# Side-chain changes in a minibinder for flagellar FliJ

## The starting design and its pose

The starting design is a 65-residue minibinder whose helices lie against a helical surface of the flagellar FliJ protein from a Methylococcaceae bacterium. All structures described here, and every gain, loss or lack of effect, are computed estimates rather than measurements.

Target sequence: MANHWSTLKNIRQSSVDAAQAACLAQQKLLADTEASIQSLDGYINDYHSELMNAEQNSARLDVIVRLREFIQQLYDMKKAQRQKSLQLQQEMHQKQQHLNTCLTELKVIEKIEEREQEALQAFRDYQEMRENEETARQVFLTHRDGG

Starting binder sequence: SEEEYLRKDLESTKRLLRVIRDLLDILFSGDDGDDDNFDEHKRSLSKKYESVKKEVKEKEKKLKK

In silico complex, binder last:
């Protein structure tokens, strides 16, 4: 028959593993979003320089309008990515708190299991002591008559 | 010269195509299927990508002559 604390420990370990996987996945999403923001910043800077050059060189109006519209589109995407980053950071915090809870619950089960094993060993030691005392008593009683 | 202008214009258009491709990769990398506003950005940039891709092919053909 399986120890019920061992079964609970396995359940808690599975929860820890799932929570760890969720944190790692969230970290990847955050890193990708931050890299996207860095790419957008680079493009915004590049196209601002292109716009300044076009204006200084009296480029055609349709070129200038096209550049301004694309730069605005880049800013709109950057705003969306920053909002996504803030949401992912909040979710990461919640996932980390959940992982910490799972780890704490696992440690509680591990401590209970440890204490139960100590109690079982103490009981077995007591039983062995009583068996040794009974054996010695029987040997003594046998030798009293053997004489 | 006209050839030099056309080559610079083609290079700028190719660069724009690469930038739009990167933006599309950004938009399609997440699980955002339920956001209608996000879907509009995907459609707008996809349309722009195909338009600019066509421009690159037309400009390449013009320079080949």

The binder's first helix places Leu16, Val19, Ile20, Leu23 and Leu27 against a hydrophobic patch formed by target Tyr43, Tyr47, Phe70, Leu74 and Met77. Beside them, Asp22 hydrogen-bonds to target Tyr43 and Ile26 meets target Ser36. From the second helix, Leu45 touches target Met77 and Lys48 touches target Phe70. Salt bridges join binder Arg15, Asp32 and Glu55 to target Asp46, Lys84 and Arg66, respectively.

Each mutant carries one change to the binder and is compared with the reference, the best design up to that point. The starting design is the first reference.

## The first helix and the aromatic patch

V19P is predicted to weaken binding severely. Val19 lies against target Tyr43, Tyr47 and Phe70, whereas the mutant cannot be placed reliably on the target. Proline lacks a backbone amide hydrogen and tends to kink helices, so it probably distorts the segment that faces these rings.

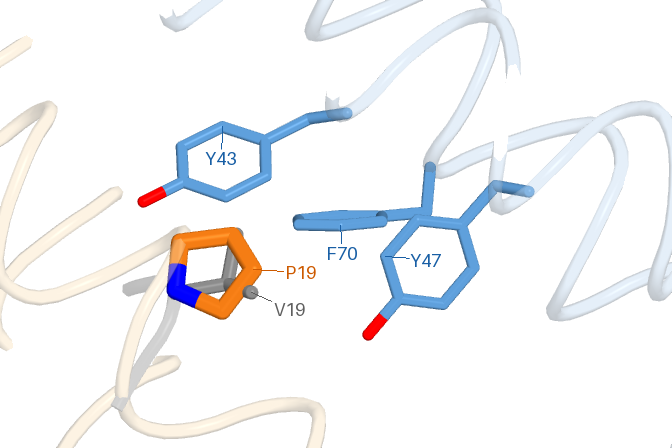
V19P overlaid on the reference pose, with the old side chain in gray, the new one in orange, and target Tyr43, Tyr47 and Phe70 in blue. The close-ups each come from a single predicted structure, whose polar contacts are dashed; only those that persist from model to model count as bonds in the text.

With L16V, binding is predicted to weaken. Leu16 rests on target Phe70, and no trustworthy pose emerges for its replacement. Valine keeps the hydrophobic character but is shorter and less suited to a helix, and it may fail to reach the ring.

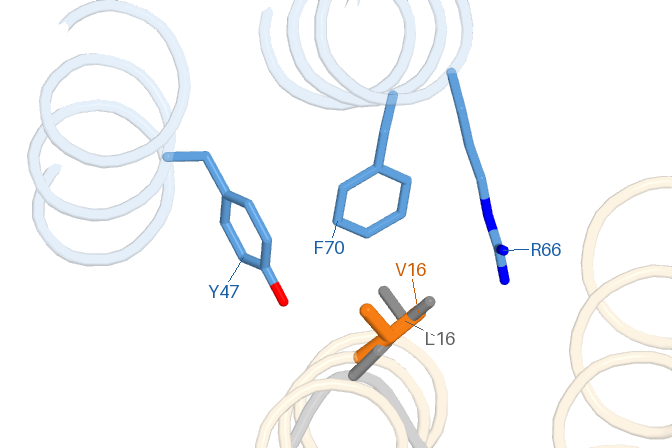
L16V overlaid on the reference pose, near target Tyr47, Arg66 and Phe70.

A large loss of binding is predicted for D22G. Asp22 both leans on target Tyr43 and hydrogen-bonds to it, and the mutant's position is uncertain. Glycine has no side chain to do either job, and its flexibility may also loosen the helix.

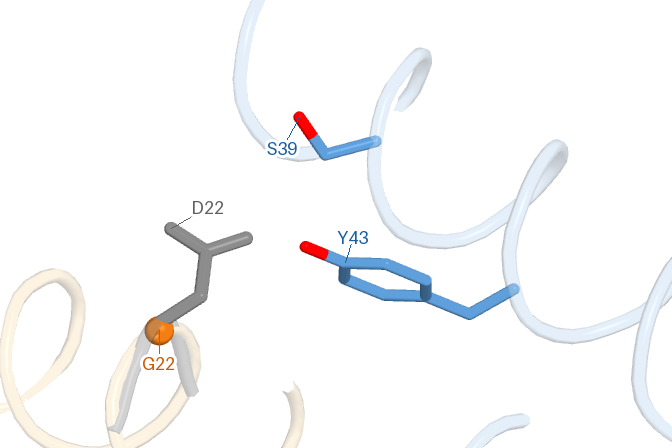
D22G superimposed on the reference pose, beside target Ser39 and Tyr43.

R15T is predicted to weaken binding greatly. Arg15 forms a salt bridge with target Asp46, while the threonine mutant has no well-defined binding mode. A short, neutral side chain cannot replace that charge pair, and threonine's lower helix propensity could add to the cost.

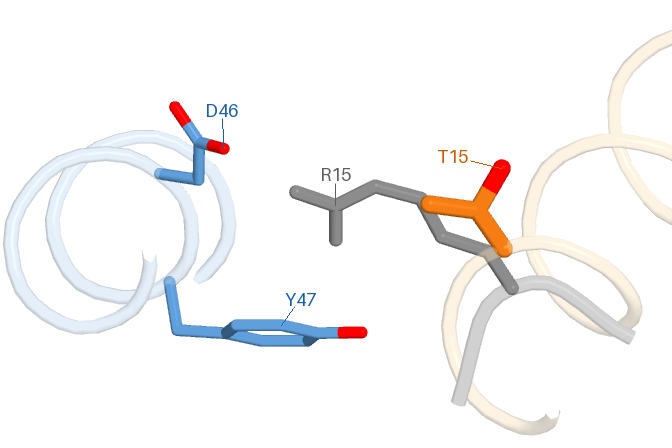
R15T with target Asp46 and Tyr47.

The change D22E is predicted to weaken binding. Glutamate retains the charge of Asp22, yet the model no longer docks the binder with confidence. Taken with the glycine mutant, this suggests that the hydrogen bond to target Tyr43 needs a carboxylate at the right distance, which an extra methylene may overshoot.

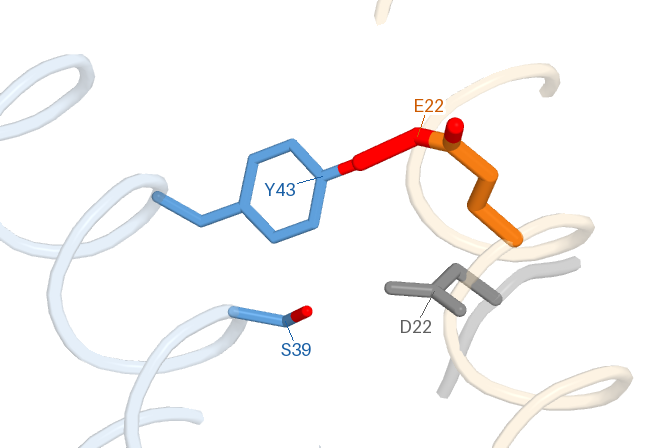
D22E with target Ser39 and Tyr43.

For L16W, the prediction is much weaker binding. The leucine's contact with target Phe70 gives way to an unresolved pose. Tryptophan offers ample aromatic surface, but its fused rings may be too bulky for the space available.

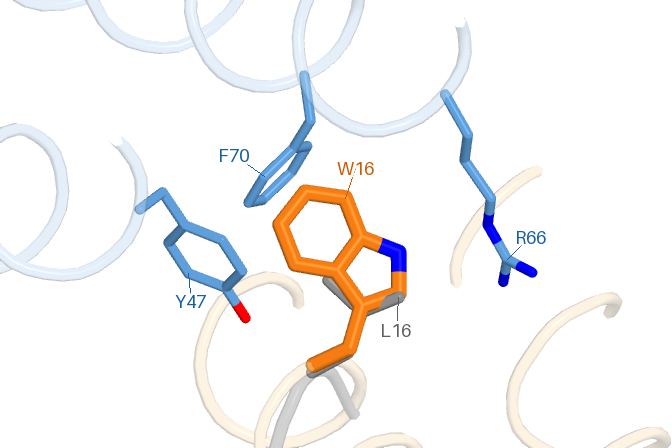
L16W overlaid on the reference pose, near target Tyr47, Arg66 and Phe70.

L16F is predicted to strengthen binding, and this mutant becomes the reference. Phe16 keeps the contact that leucine makes with target Phe70 and also reaches target Tyr47. The variants at this position suggest a site of limited size, in which valine falls short, tryptophan is too large and a single ring fits between the target's aromatic residues.

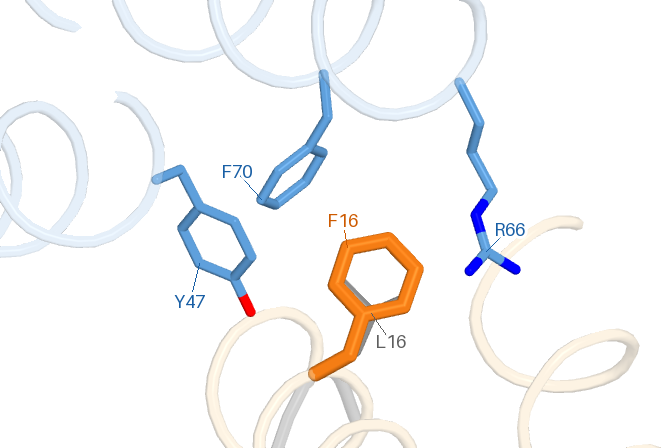
L16F with target Tyr47, Arg66 and Phe70.

## The second helix and the far end of the first

S44G is predicted to weaken binding sharply relative to the new reference. Ser44 only grazes target Gln73, yet the mutant lacks a dependable pose. So light a contact hardly explains the result, and glycine may instead destabilize the second helix.

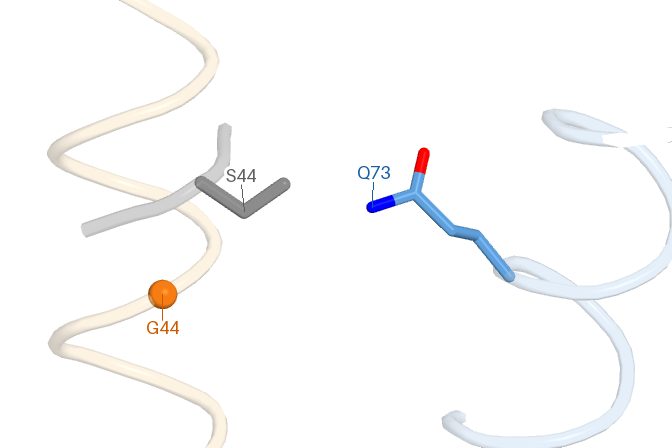
S44G beside target Gln73.

Weaker binding is predicted for L45F. In the current reference Leu45 lies against target Gln73, and phenylalanine does the same, while binder Ile26 gains a contact with target Met77. The ring finds no new partner, but the contacts do not explain the loss.

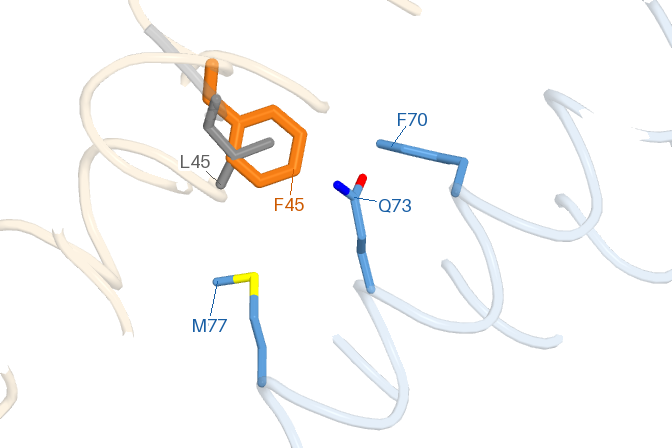
L45F with target Phe70, Gln73 and Met77.

I26Y brings a steep predicted drop in binding. Ile26 sits against the small side chain of target Ser36, and with tyrosine the placement becomes unreliable. A long, rigid ring with a polar tip is probably hard to accommodate where the compact isoleucine fits.

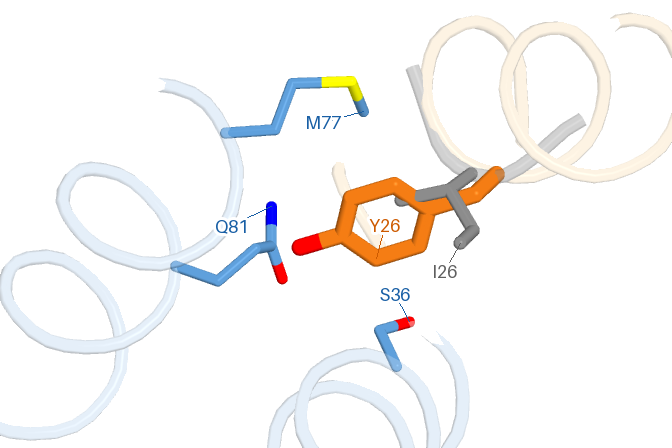
I26Y superimposed on the reference pose, near target Ser36, Met77 and Gln81.

F38V is predicted to strengthen binding and is carried forward with L16F. Phe38 touches target Ala80, whereas Val38 makes no persistent contact with the target. Elsewhere, binder His41 gains a hydrogen bond to target Gln73. The benefit therefore seems indirect: removing the bulky ring may let the second helix settle more favorably.

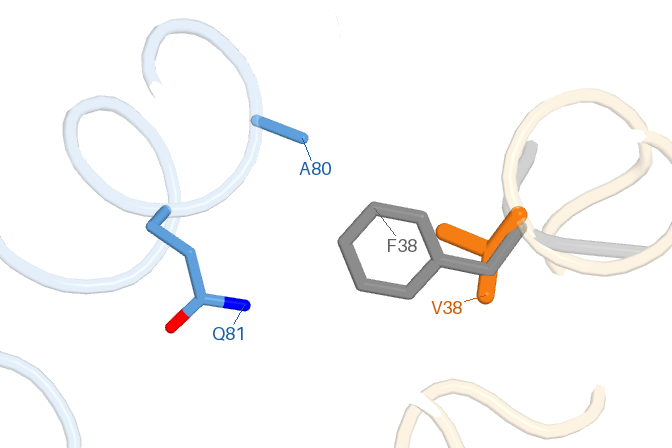
F38V with target Ala80 and Gln81.

Against this reference, I26V is predicted to weaken binding. Valine still meets target Ser36, but the pose shifts. Binder Leu23 loses target Met77, and both the His41 hydrogen bond and the Leu45 contact with target Gln73 disappear. A new salt bridge from binder Arg15 to target Glu50 apparently does not compensate. With both a larger and a smaller residue disfavored, isoleucine's shape seems to help seat this end of the helix.

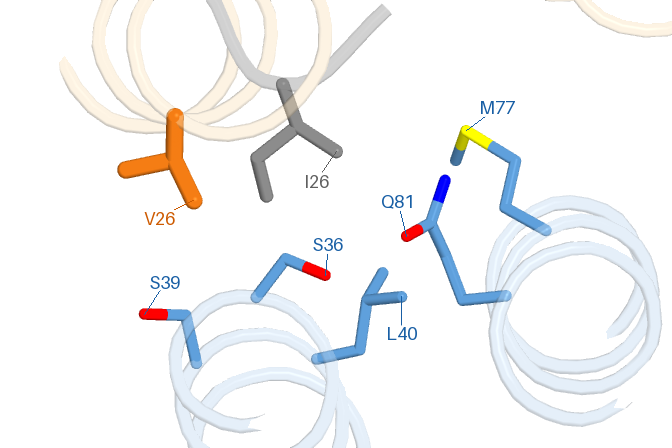
I26V among target Ser36, Ser39, Leu40, Met77 and Gln81.

L45Y is predicted to weaken binding substantially. Leu45 adjoins target Gln73, but the tyrosine mutant yields no credible pose. Both aromatic replacements fare worse than leucine, suggesting that a rigid ring fits poorly here and that the hydroxyl may add crowding or a desolvation cost.

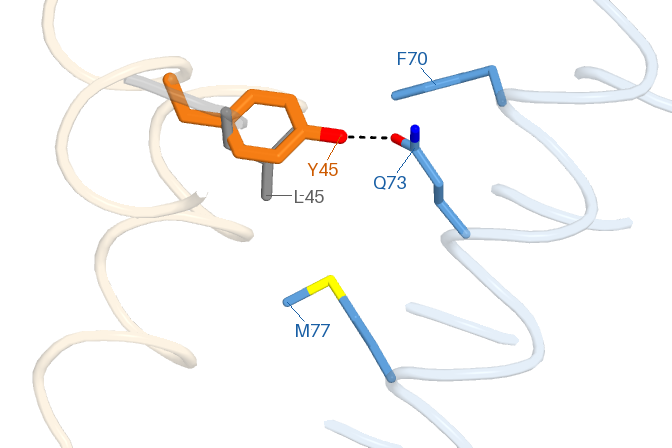
L45Y with target Phe70, Gln73 and Met77.

## The surface around target Gln73 and Phe70

H41L is predicted to strengthen binding greatly and joins L16F/F38V in the reference. His41 hydrogen-bonds to target Gln73. Leucine gives up that bond but nestles against target Gln73, Asp76 and Met77, and binder Ile20 regains its contact with target Phe70. Covering the methionine and the aliphatic portions of its polar neighbors is probably worth more than the hydrogen bond, for which water competes.

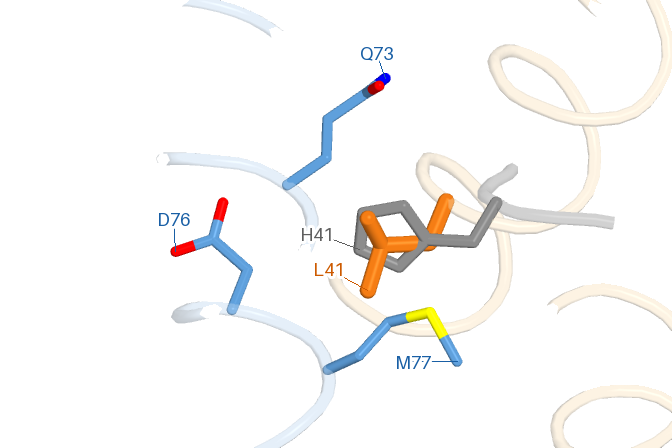
H41L with target Gln73, Asp76 and Met77.

K48L is predicted to leave binding essentially unchanged, and the reference keeps its lysine. Both side chains lie against target Phe70, and the mutant also restores the salt bridge between binder Arg15 and target Asp46. Lysine probably contributes mainly through its hydrocarbon stem, a role that leucine can fill.

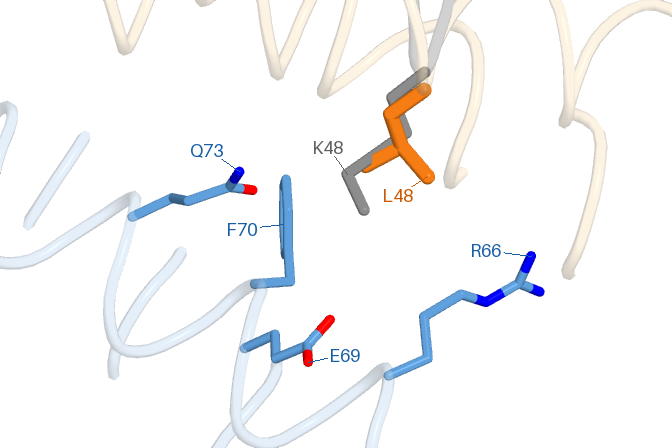
K48L with target Arg66, Glu69, Phe70 and Gln73.

With K48V, predicted binding weakens considerably. Lys48 reaches target Phe70, but valine has no lasting contact with the target, and binder Asp22 no longer leans on target Tyr43. Since uncharged leucine is tolerated, the likely cause is valine's short, β-branched shape rather than the missing charge.

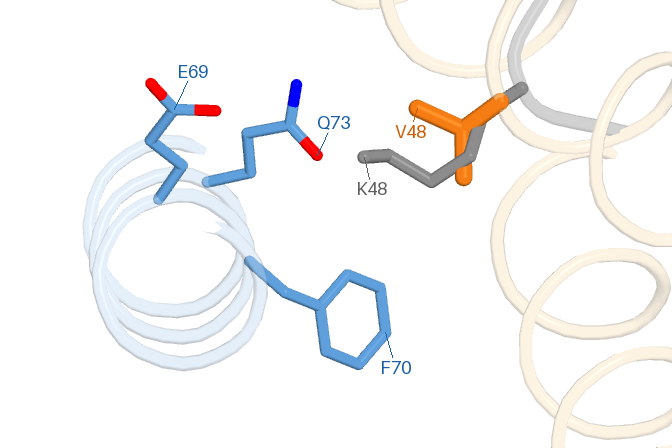
K48V with target Glu69, Phe70 and Gln73.

I20M is predicted to weaken binding markedly. Methionine touches target Phe70 as isoleucine does, but binder Lys48 loses that ring and binder Leu41 loses target Gln73. Binder Lys59 also comes close to target Arg66, a like charge. The longer, more flexible side chain may disturb how the two binder helices sit together, displacing the second.

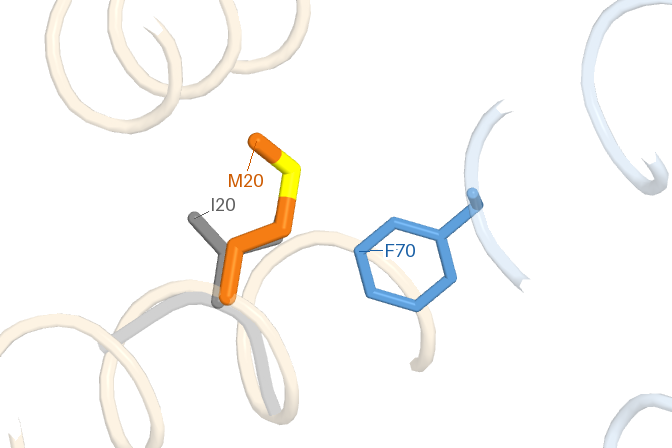
I20M beside target Phe70.

## The assembled interface

The best design overall is L16F/F38V/H41L. It is predicted to bind much more strongly than the starting design, and its interface is modelled with confidence.

Final binder sequence: SEEEYLRKDLESTKRFLRVIRDLLDILFSGDDGDDDNVDELKRSLSKKYESVKKEVKEKEKKLKK

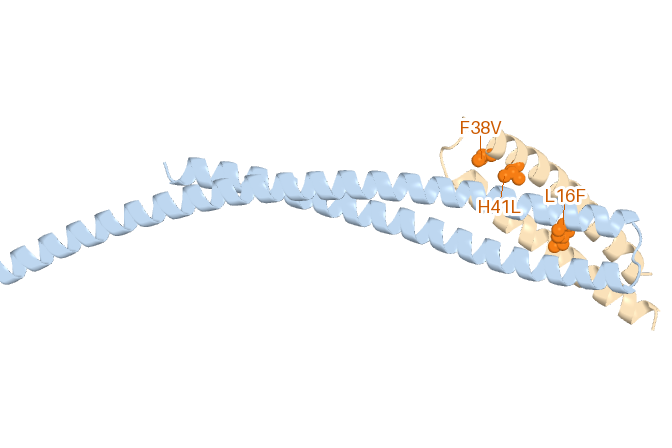
The final complex, with the target in pale blue, the binder in pale orange and the side chains that differ from the start as orange spheres.

The predictions favor a closely fitted hydrophobic face on the binder's first helix. Phe16, Val19, Ile20 and Leu23 gather around target Phe70 and between them cover target Tyr43 and Tyr47, while Leu23, Ile26 and Leu27 cover target Met77. Position 16 prefers a single aromatic ring, and positions 20 and 26 prefer isoleucine to the alternatives tried. Position 22 favors a short carboxylate for the hydrogen bond to target Tyr43. Arginine is preferred to threonine at position 15, although its salt bridge is absent from the final model.

On the second helix, the predictions favor leucine at 41 and 45 against target Gln73, the smaller valine over phenylalanine at 38, and a side chain at 48 long enough to reach target Phe70, whether lysine or leucine. Binder Ser44 hydrogen-bonds to target Gln73 in the final model, and Glu55 pairs with target Arg66.

They disfavor proline or glycine at the helical positions tested, shortening to valine at 16, 26 or 48, tryptophan at 16, and aromatic rings at 26 or 45. Even conservative changes in length, such as D22E and I20M, are predicted to weaken binding, so side chains should be chosen for their shape as well as their chemistry.